Side-chain edits in a minibinder against a DUF2790 protein

The binder covers a surface made mostly of β-strands, where aromatic and aliphatic side chains lie among polar loops and basic residues. This surface belongs to a DUF2790 domain-containing protein from Oxalobacteraceae, and the sequence here may be just one domain of it.

Target sequence: MRRILLTGVLAMAVGGVWASSPEAWQALYNQTAQACLKKSVLKDARIVDGPVVFNNAIVYRIKGIQPQGNGQVSSAYCLHPYPDGSPEVAESTRKR

Starting minibinder, 82 residues: SNGMEYTFFRRQDSDGNVSVVLLFEKDGDMFAVQFEAPPDDPDAARRDFEAILNDPNLSDFQKEVARAAFEEFLEAVEEAKQ

The predicted pose of the binder on its target:
């Protein structure tokens, strides 16, 4: 059985206090998505998948155009920690 | 596994927690798995992985992705000890 911390529900269930509302979650998604796009080096980058929400990070897939190619479309992933932190963007696999 | 291409992120937070998120695309869909080990529960990720392997509602493919992510996590833990 997974710990409740993996779902982010324990604090909300115990306290009865919402750490976030739907509006707060939407603001978080918008802020992290925009930070991810800013971090990406791809031209005309846009979010094409996500958010995928973990207890401490949000992941998006980004699609755009390679800046030093023949207009080749490419994808990248962005991991943005929350509530604080800077995003990371990765465009290549490290292992199979 | 065969021909599988994935991306992963390796992080260590200010509390010393090591985490890995692995991402994989199949047929246009994104799949993501996270493992982490807080300093006071170093076996947490292994318990989570074993639970995944024993979950009858998860496909063999999902379990294969989780195994790849867990292997990357073990490597990240070893590197953090240096």
């Amino acid at each position: 059985m997974r710990r409740i911390l993996l779902t982010g529900v324990l604090a909300m269930a115990v306290g009865g206090v919402w750490a976030s509302s739907p509006e707060a979650w939407q603001a978080l998604y918008n802020q992290t998505a925009q930070a991810c796009l800013k971090k990406s080096v791809l031209k005309d980058a846009r979010i094409v998948d996500g958010p995928v929400v973990f207890n401490n990070a949000i992941v998006y897939r980004i699609k755009g155009i390679q800046p030093q190619g023949n207009g080749q479309v490419s994808s990248a992933y962005c991991l943005h920690p929350y509530p604080d932190g800077s995003p990371e963007v990765a465009e290549s696999t490290r292992k199979r | 596994s065969n021909g599988m291409e994935y991306t992963f992120f390796r992080r260590q937070d200010s509390d010393g927690n090591v985490s890995v998120v692995l991402l994989f695309e199949k047929d246009g869909d994104m799949f993501a798995v996270q493992f982490e080990a807080p300093p006071d529960d170093p076996d947490a990720a292994r318990r989570d992985f074993e639970a995944i392997l024993n979950d009858p509602n998860l496909s063999d493919f999902q379990k294969e992705v989780a195994r790849a992510a867990f292997e990357e996590f073990l490597e990240a833990v070893e590197e953090a000890k240096q």

All structures and outcomes here are computed, so each verdict rests on a prediction and not on an experiment. Every edit is in the binder, and each variant is built from, and compared with, the incumbent, the best design so far.

Q: What do p.Phe9Leu and p.Arg10Lys, neighbours in the first strand, do together?

A: The variant underperforms the starting design by a wide margin in silico. Binder Phe9 had nestled among target Tyr77, Cys78, Leu79, Glu88, Val89 and Ala90, while binder Arg10 sat near the like-charged target Arg94. The variant cannot be placed reliably. Losing the ring is a plausible cause, though the edits are not separated.

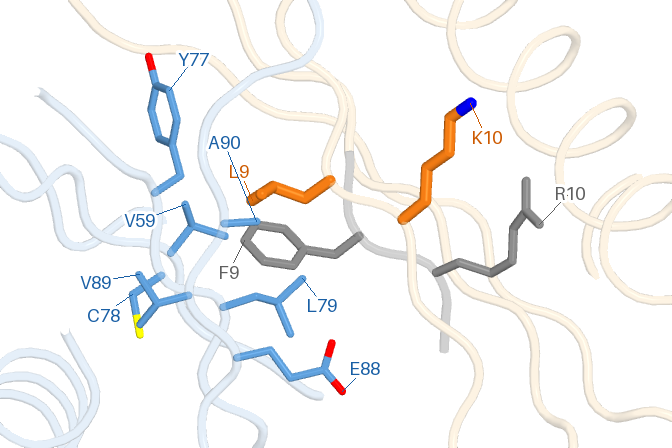
Edits p.Phe9Leu and p.Arg10Lys near target Tyr77, Leu79 and Ala90, with old side chains gray, new ones orange and target residues blue. The close-ups each come from a single predicted structure, whose polar contacts are dashed; the text goes by what most predictions agree on, which may be fewer bonds.

Q: How does p.Gln34Val, in the third strand, fare?

A: It underperforms in silico. Binder Gln34 had rested against target Phe54 and hydrogen-bonded to target Asn56; with valine, no dependable arrangement emerges. Valine is shorter and has no amide, so reach and polarity may both matter.

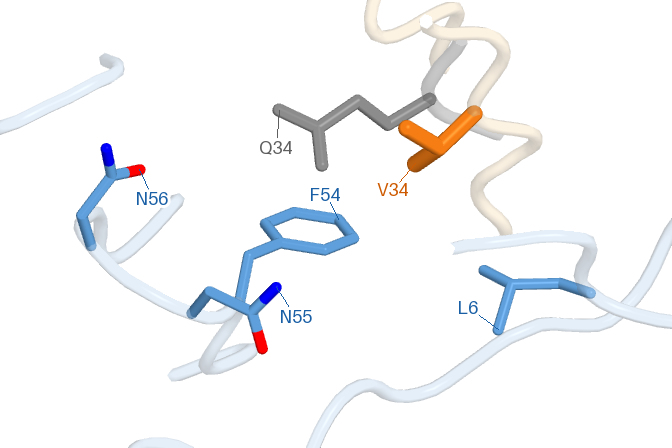
Edit p.Gln34Val beside target Phe54, Asn55 and Asn56.

Q: What comes of p.Glu79Ala in the second helix?

A: It about matches the incumbent and is not kept. Neither side chain holds a lasting contact with the target. Elsewhere, binder Glu5 meets target Lys95 and binder Glu75 forms a salt bridge with target Arg96, while binder Glu25 loses its packing against target Arg61, to no evident net effect.

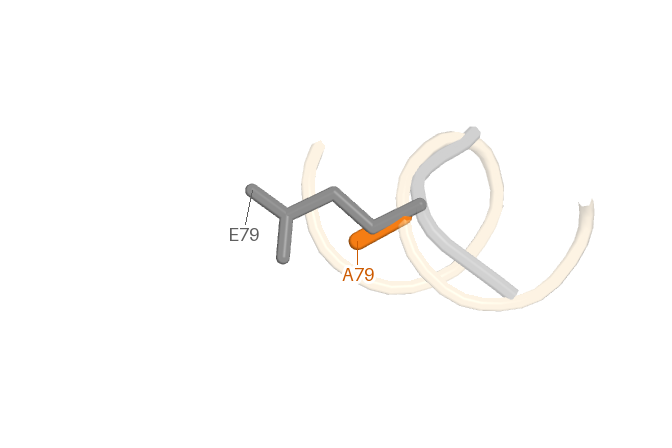
Edit p.Glu79Ala, with the old binder laid onto the new pose and no target residue close enough to draw.

Q: What about p.Glu5Arg in the first strand?

A: This charge reversal underperforms in silico. Binder Glu5 had only grazed target Thr93, yet the variant's position is uncertain. That contact explains little, although a positive charge might be unwelcome near the target's basic C-terminus.

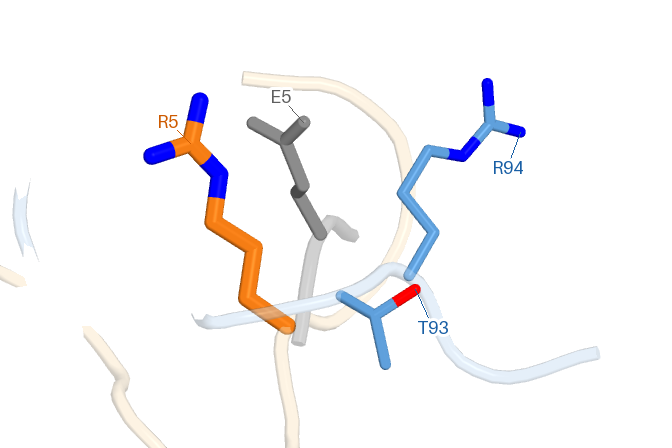
Edit p.Glu5Arg with target Thr93 and Arg94.

Q: What happens when p.Phe9Tyr adds a hydroxyl to the ring?

A: The design underperforms heavily in silico. Phenylalanine's snug fit around target Tyr77, Leu79 and Ala90 gives way to a complex that cannot be modelled with confidence. As this is the only edit, the pocket probably lacks room or a hydrogen-bond partner for the hydroxyl.

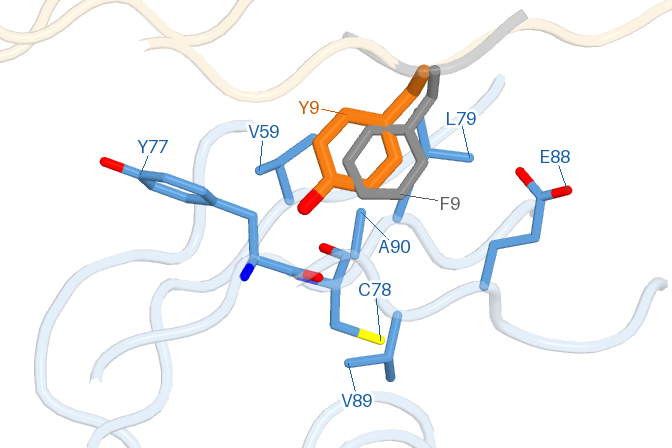
Edit p.Phe9Tyr, laid onto the earlier pose, among target Val59, Tyr77, Leu79 and Ala90.

Q: How does p.Phe9Val fare alongside p.Glu72Asp in the second helix?

A: The pair underperforms badly in silico, with no reliable placement. Binder Glu72 had merely brushed target Lys95, so suspicion falls on valine, which is probably too small to fill the pocket by target Tyr77 and Leu79. Neither edit is isolated here.

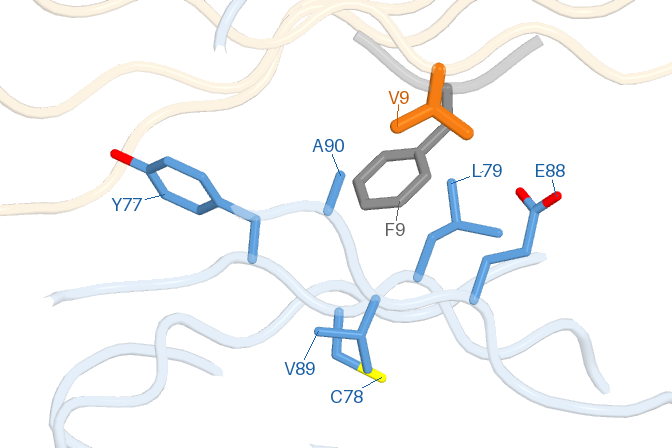
Edit p.Phe9Val, overlaid on the earlier pose, with target Tyr77, Leu79 and Ala90.

Q: What if p.Phe9Tyr and p.Gln34Val are combined?

A: In silico, the combination greatly underperforms. It disturbs both the ring's pocket and the contacts with target Phe54 and Asn56, leaving no trustworthy pose. Each edit is unfavorable alone, and neither rescues the other.

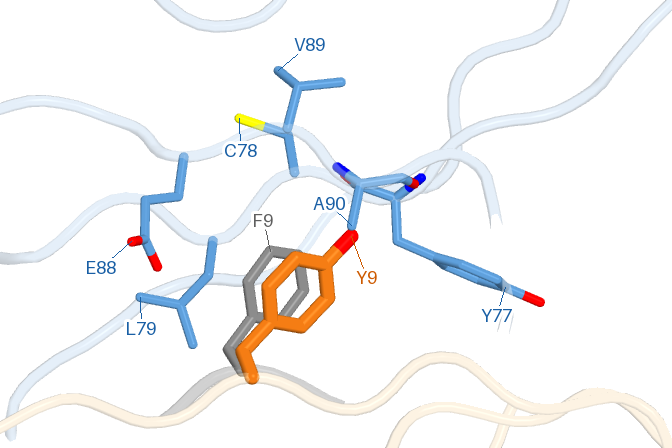
Edit p.Phe9Tyr, superposed on the earlier pose, near target Tyr77, Cys78 and Leu79.

Q: What follows from p.Met30Leu in the third strand and p.Asp48Glu in the first helix?

A: The variant outperforms the incumbent in silico, and both edits carry forward. Binder Met30 had touched target Asp49, Val52 and Tyr77; leucine keeps only Tyr77. Binder residue 48 trades a faint contact with target Arg2 for one with Val9. The binder shifts, and its Glu25 now lies against target Tyr77 and hydrogen-bonds to it. This reseating may explain the gain, which cannot be assigned to either edit.

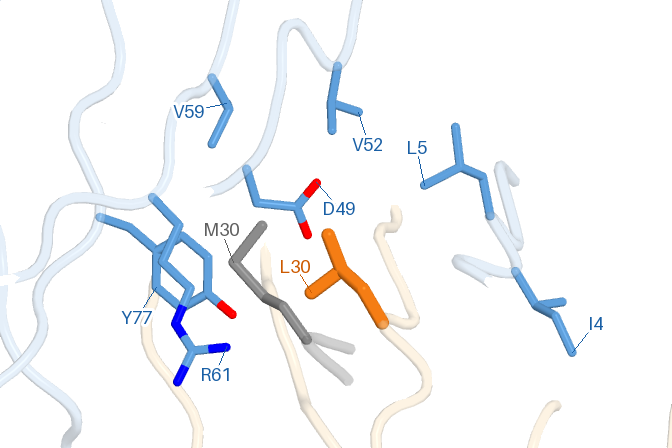
Edit p.Met30Leu amid target Asp49, Val52, Arg61 and Tyr77.

Q: How do p.Ser1Gln at the N-terminus, p.Phe9Val and p.Gln34Ser perform?

A: They underperform by a large margin in silico. Binder Ser1 had scarcely reached target Arg96, whereas binder Phe9 filled its pocket and Gln34 spanned target Phe54 and Asn56. No convincing complex emerges, plausibly because two well-engaged side chains shrink at once.

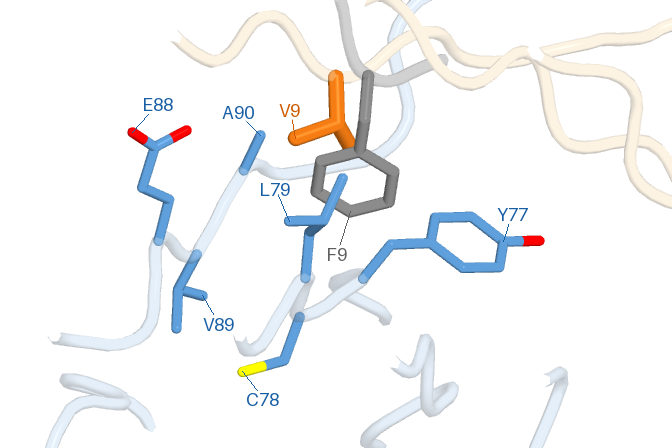
Edit p.Phe9Val facing target Tyr77, Leu79 and Ala90.

Q: What does p.Met4Glu do at the start of the first strand?

A: It underperforms in silico. Binder Met4 had shared a backbone hydrogen bond with target Lys95, but glutamate only skims target Arg94 and Lys95. As the pose moves, binder Thr7 leaves target Ala90 and Glu91, and binder Glu25 loses its hydrogen bond to target Tyr77. A side-chain edit can apparently upset backbone pairing, even when its charge looks complementary.

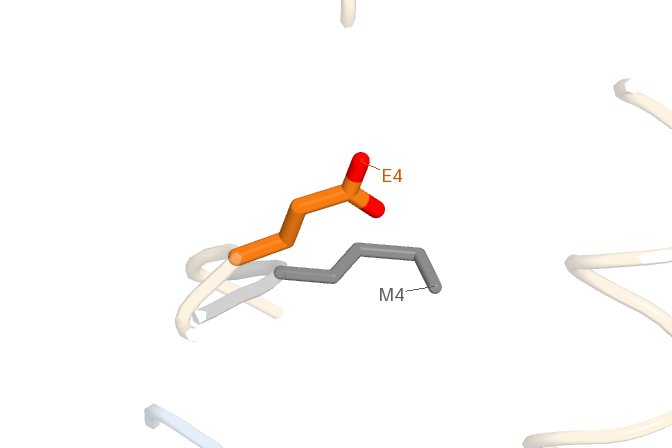
Edit p.Met4Glu, with the old binder overlaid on the new pose and no target residue near enough to show.

Q: And p.Arg11Trp, farther along that strand?

A: It outperforms in silico, giving a new incumbent. Binder Arg11 had leaned on target Pro81; tryptophan lies against target Asn56, Ala57 and Leu79. Its broad ring probably covers this largely nonpolar patch better than a charged chain. Binder Ser19 gains a hydrogen bond to target Asn56, and binder Gly28 a backbone one to target Arg2. Binder Glu25 trades packing against target Arg61 for Met1, while binder Leu30 leaves target Tyr77.

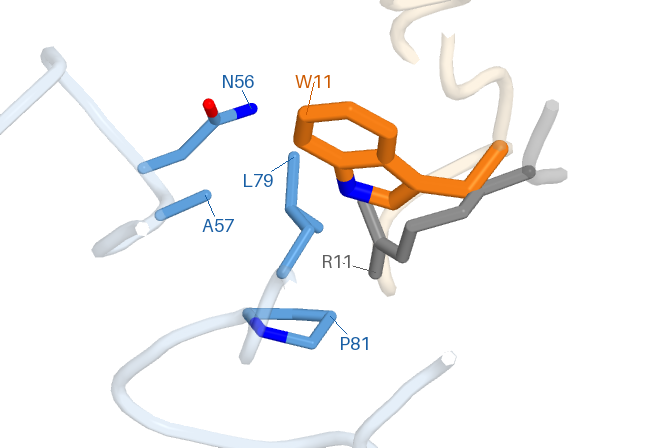
Edit p.Arg11Trp with target Asn56, Ala57, Leu79 and Pro81.

Q: What is the effect of p.Thr7Val, also in the first strand?

A: The variant underperforms in silico. Valine keeps threonine's contact with target Tyr77 but exchanges target Ala90 for Ser92. Binder Gly28 loses its backbone bond to target Arg2, and binder Asp29 its packing there. Threonine and valine are similar in shape, so the hydroxyl may matter, though the contacts do not show how.

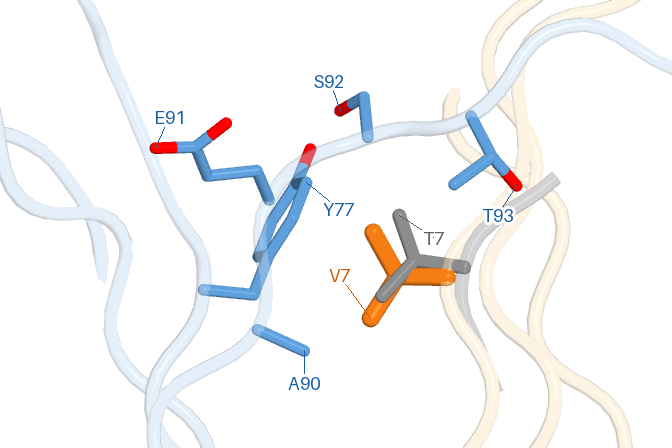
Edit p.Thr7Val near target Tyr77, Ala90 and Ser92.

Q: How does p.Phe8Trp in the first strand fare with p.Val33Glu and p.Glu36Asp in the third?

A: Together they underperform in silico. Binder residue 8, previously without a stable contact, just reaches target Arg94. Binder residue 33 leaves target Leu6 and only grazes Met1 and Arg2. Binder Glu36 had hydrogen-bonded to target Asn55 and Asn56, but the shorter aspartate hardly meets Asn55. These losses, and others elsewhere, seem to outweigh gains such as a salt bridge from binder Asp29 to target Arg3.

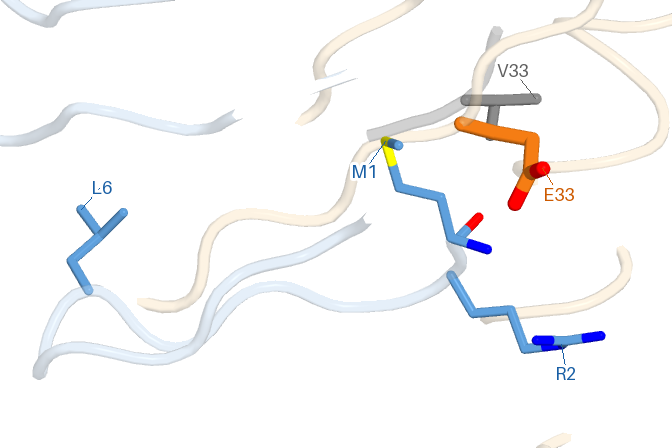
Edit p.Val33Glu with target Met1, Arg2 and Leu6.

Q: What about p.Thr7Val, p.Glu25Asp and p.Gln34Glu, one in each strand?

A: This set underperforms severely in silico and has no credible pose. Binder Thr7 had contacted target Tyr77 and Ala90, and binder Glu25 had touched target Met1, hydrogen-bonded to Tyr77 and formed a salt bridge with Arg61. Aspartate may fall short of those partners, while glutamate at binder position 34 removes a hydrogen-bond donor and puts charge beside target Phe54. Their separate effects are unresolved.

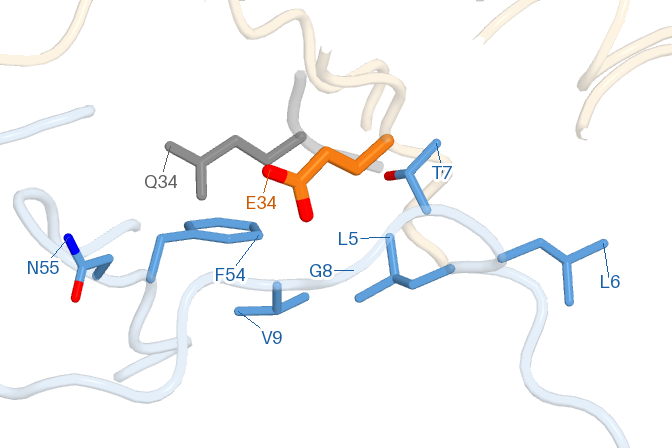
Edit p.Gln34Glu near target Leu6, Phe54 and Asn55.

Q: What about p.Phe8Glu, p.Phe24Val and p.Phe31Tyr, again one per strand?

A: The trio outperforms the incumbent in silico and is kept. Binder Glu8 forms a salt bridge with target Arg94, where phenylalanine had no lasting contact, and binder Tyr6 now rests against that arginine too. Binder residue 24 still has no steady partner, and residue 31 stays against target Ile4. The charge pair is an appealing explanation, but no variant isolates it.

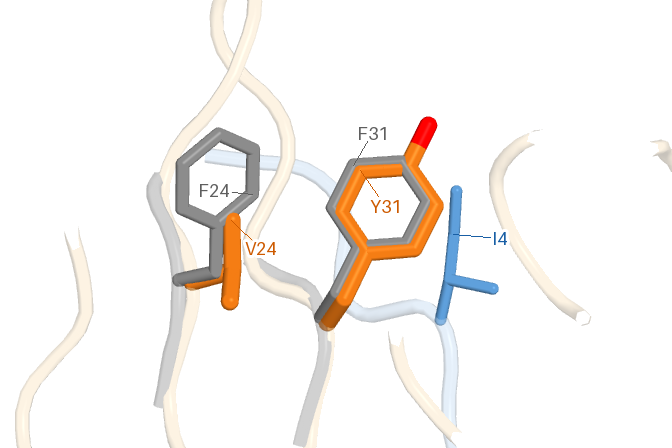
Edits p.Phe31Tyr and p.Phe24Val, shown with target Ile4.

Q: How does p.Phe9Asp fare with p.Ala68Ile in the second helix?

A: In silico, it underperforms by a wide margin. Binder Phe9 had occupied its pocket and binder Ala68 had sat against target Arg96; now the complex is uncertain. Burying a carboxylate in place of the ring is probably costly, and the bulkier isoleucine may contribute.

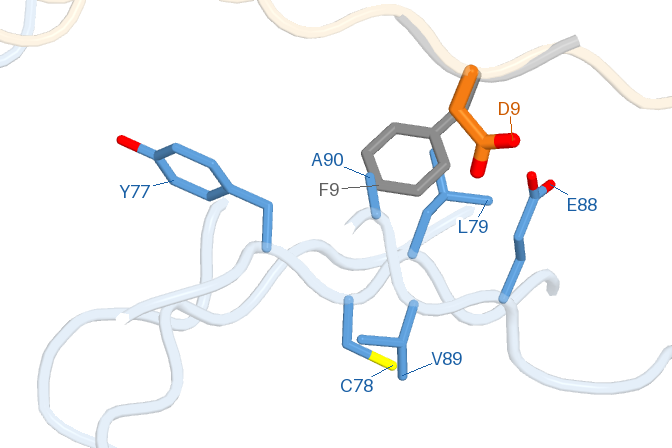
Edit p.Phe9Asp, laid onto the earlier pose, among target Tyr77, Leu79 and Glu88.

Q: Which design is best overall?

A: The one carrying p.Phe8Glu, p.Arg11Trp, p.Phe24Val, p.Met30Leu, p.Phe31Tyr and p.Asp48Glu. It far outperforms the start in silico, and its interface is predicted with confidence.

Final sequence: SNGMEYTEFRWQDSDGNVSVVLLVEKDGDLYAVQFEAPPDDPDAARREFEAILNDPNLSDFQKEVARAAFEEFLEAVEEAKQ

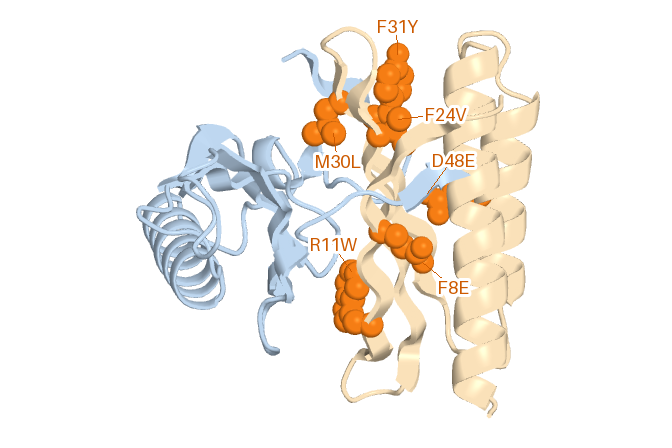
The whole final complex, with the target pale blue, the binder pale orange and side chains that differ from the start as orange spheres.

Q: What does this target want from a binder?

A: The predictions favor a nonpolar centre, with phenylalanine at binder position 9 against target Tyr77, Leu79 and Ala90, and tryptophan at 11 over target Ala57, Leu79 and Pro81. Around it, they favor binder Thr7 beside target Tyr77, and binder Gln34 reaching target Phe54 and Asn56. On the less direct evidence of combined edits, they favor leucine at binder position 30, valine at 33, and glutamates at 8, 25 and 36, which face target Arg94, Arg61 and the Asn55–Asn56 loop respectively. In the best model, backbone hydrogen bonds also join the binder's first strand to the target's C-terminus, and its third strand to the target's N-terminus.

The predictions disfavor glutamate at binder position 4, arginine at 5 and valine at 7 or 34. Above all, they argue against replacing binder Phe9: every variant without it falls far behind, even the one that adds only a hydroxyl.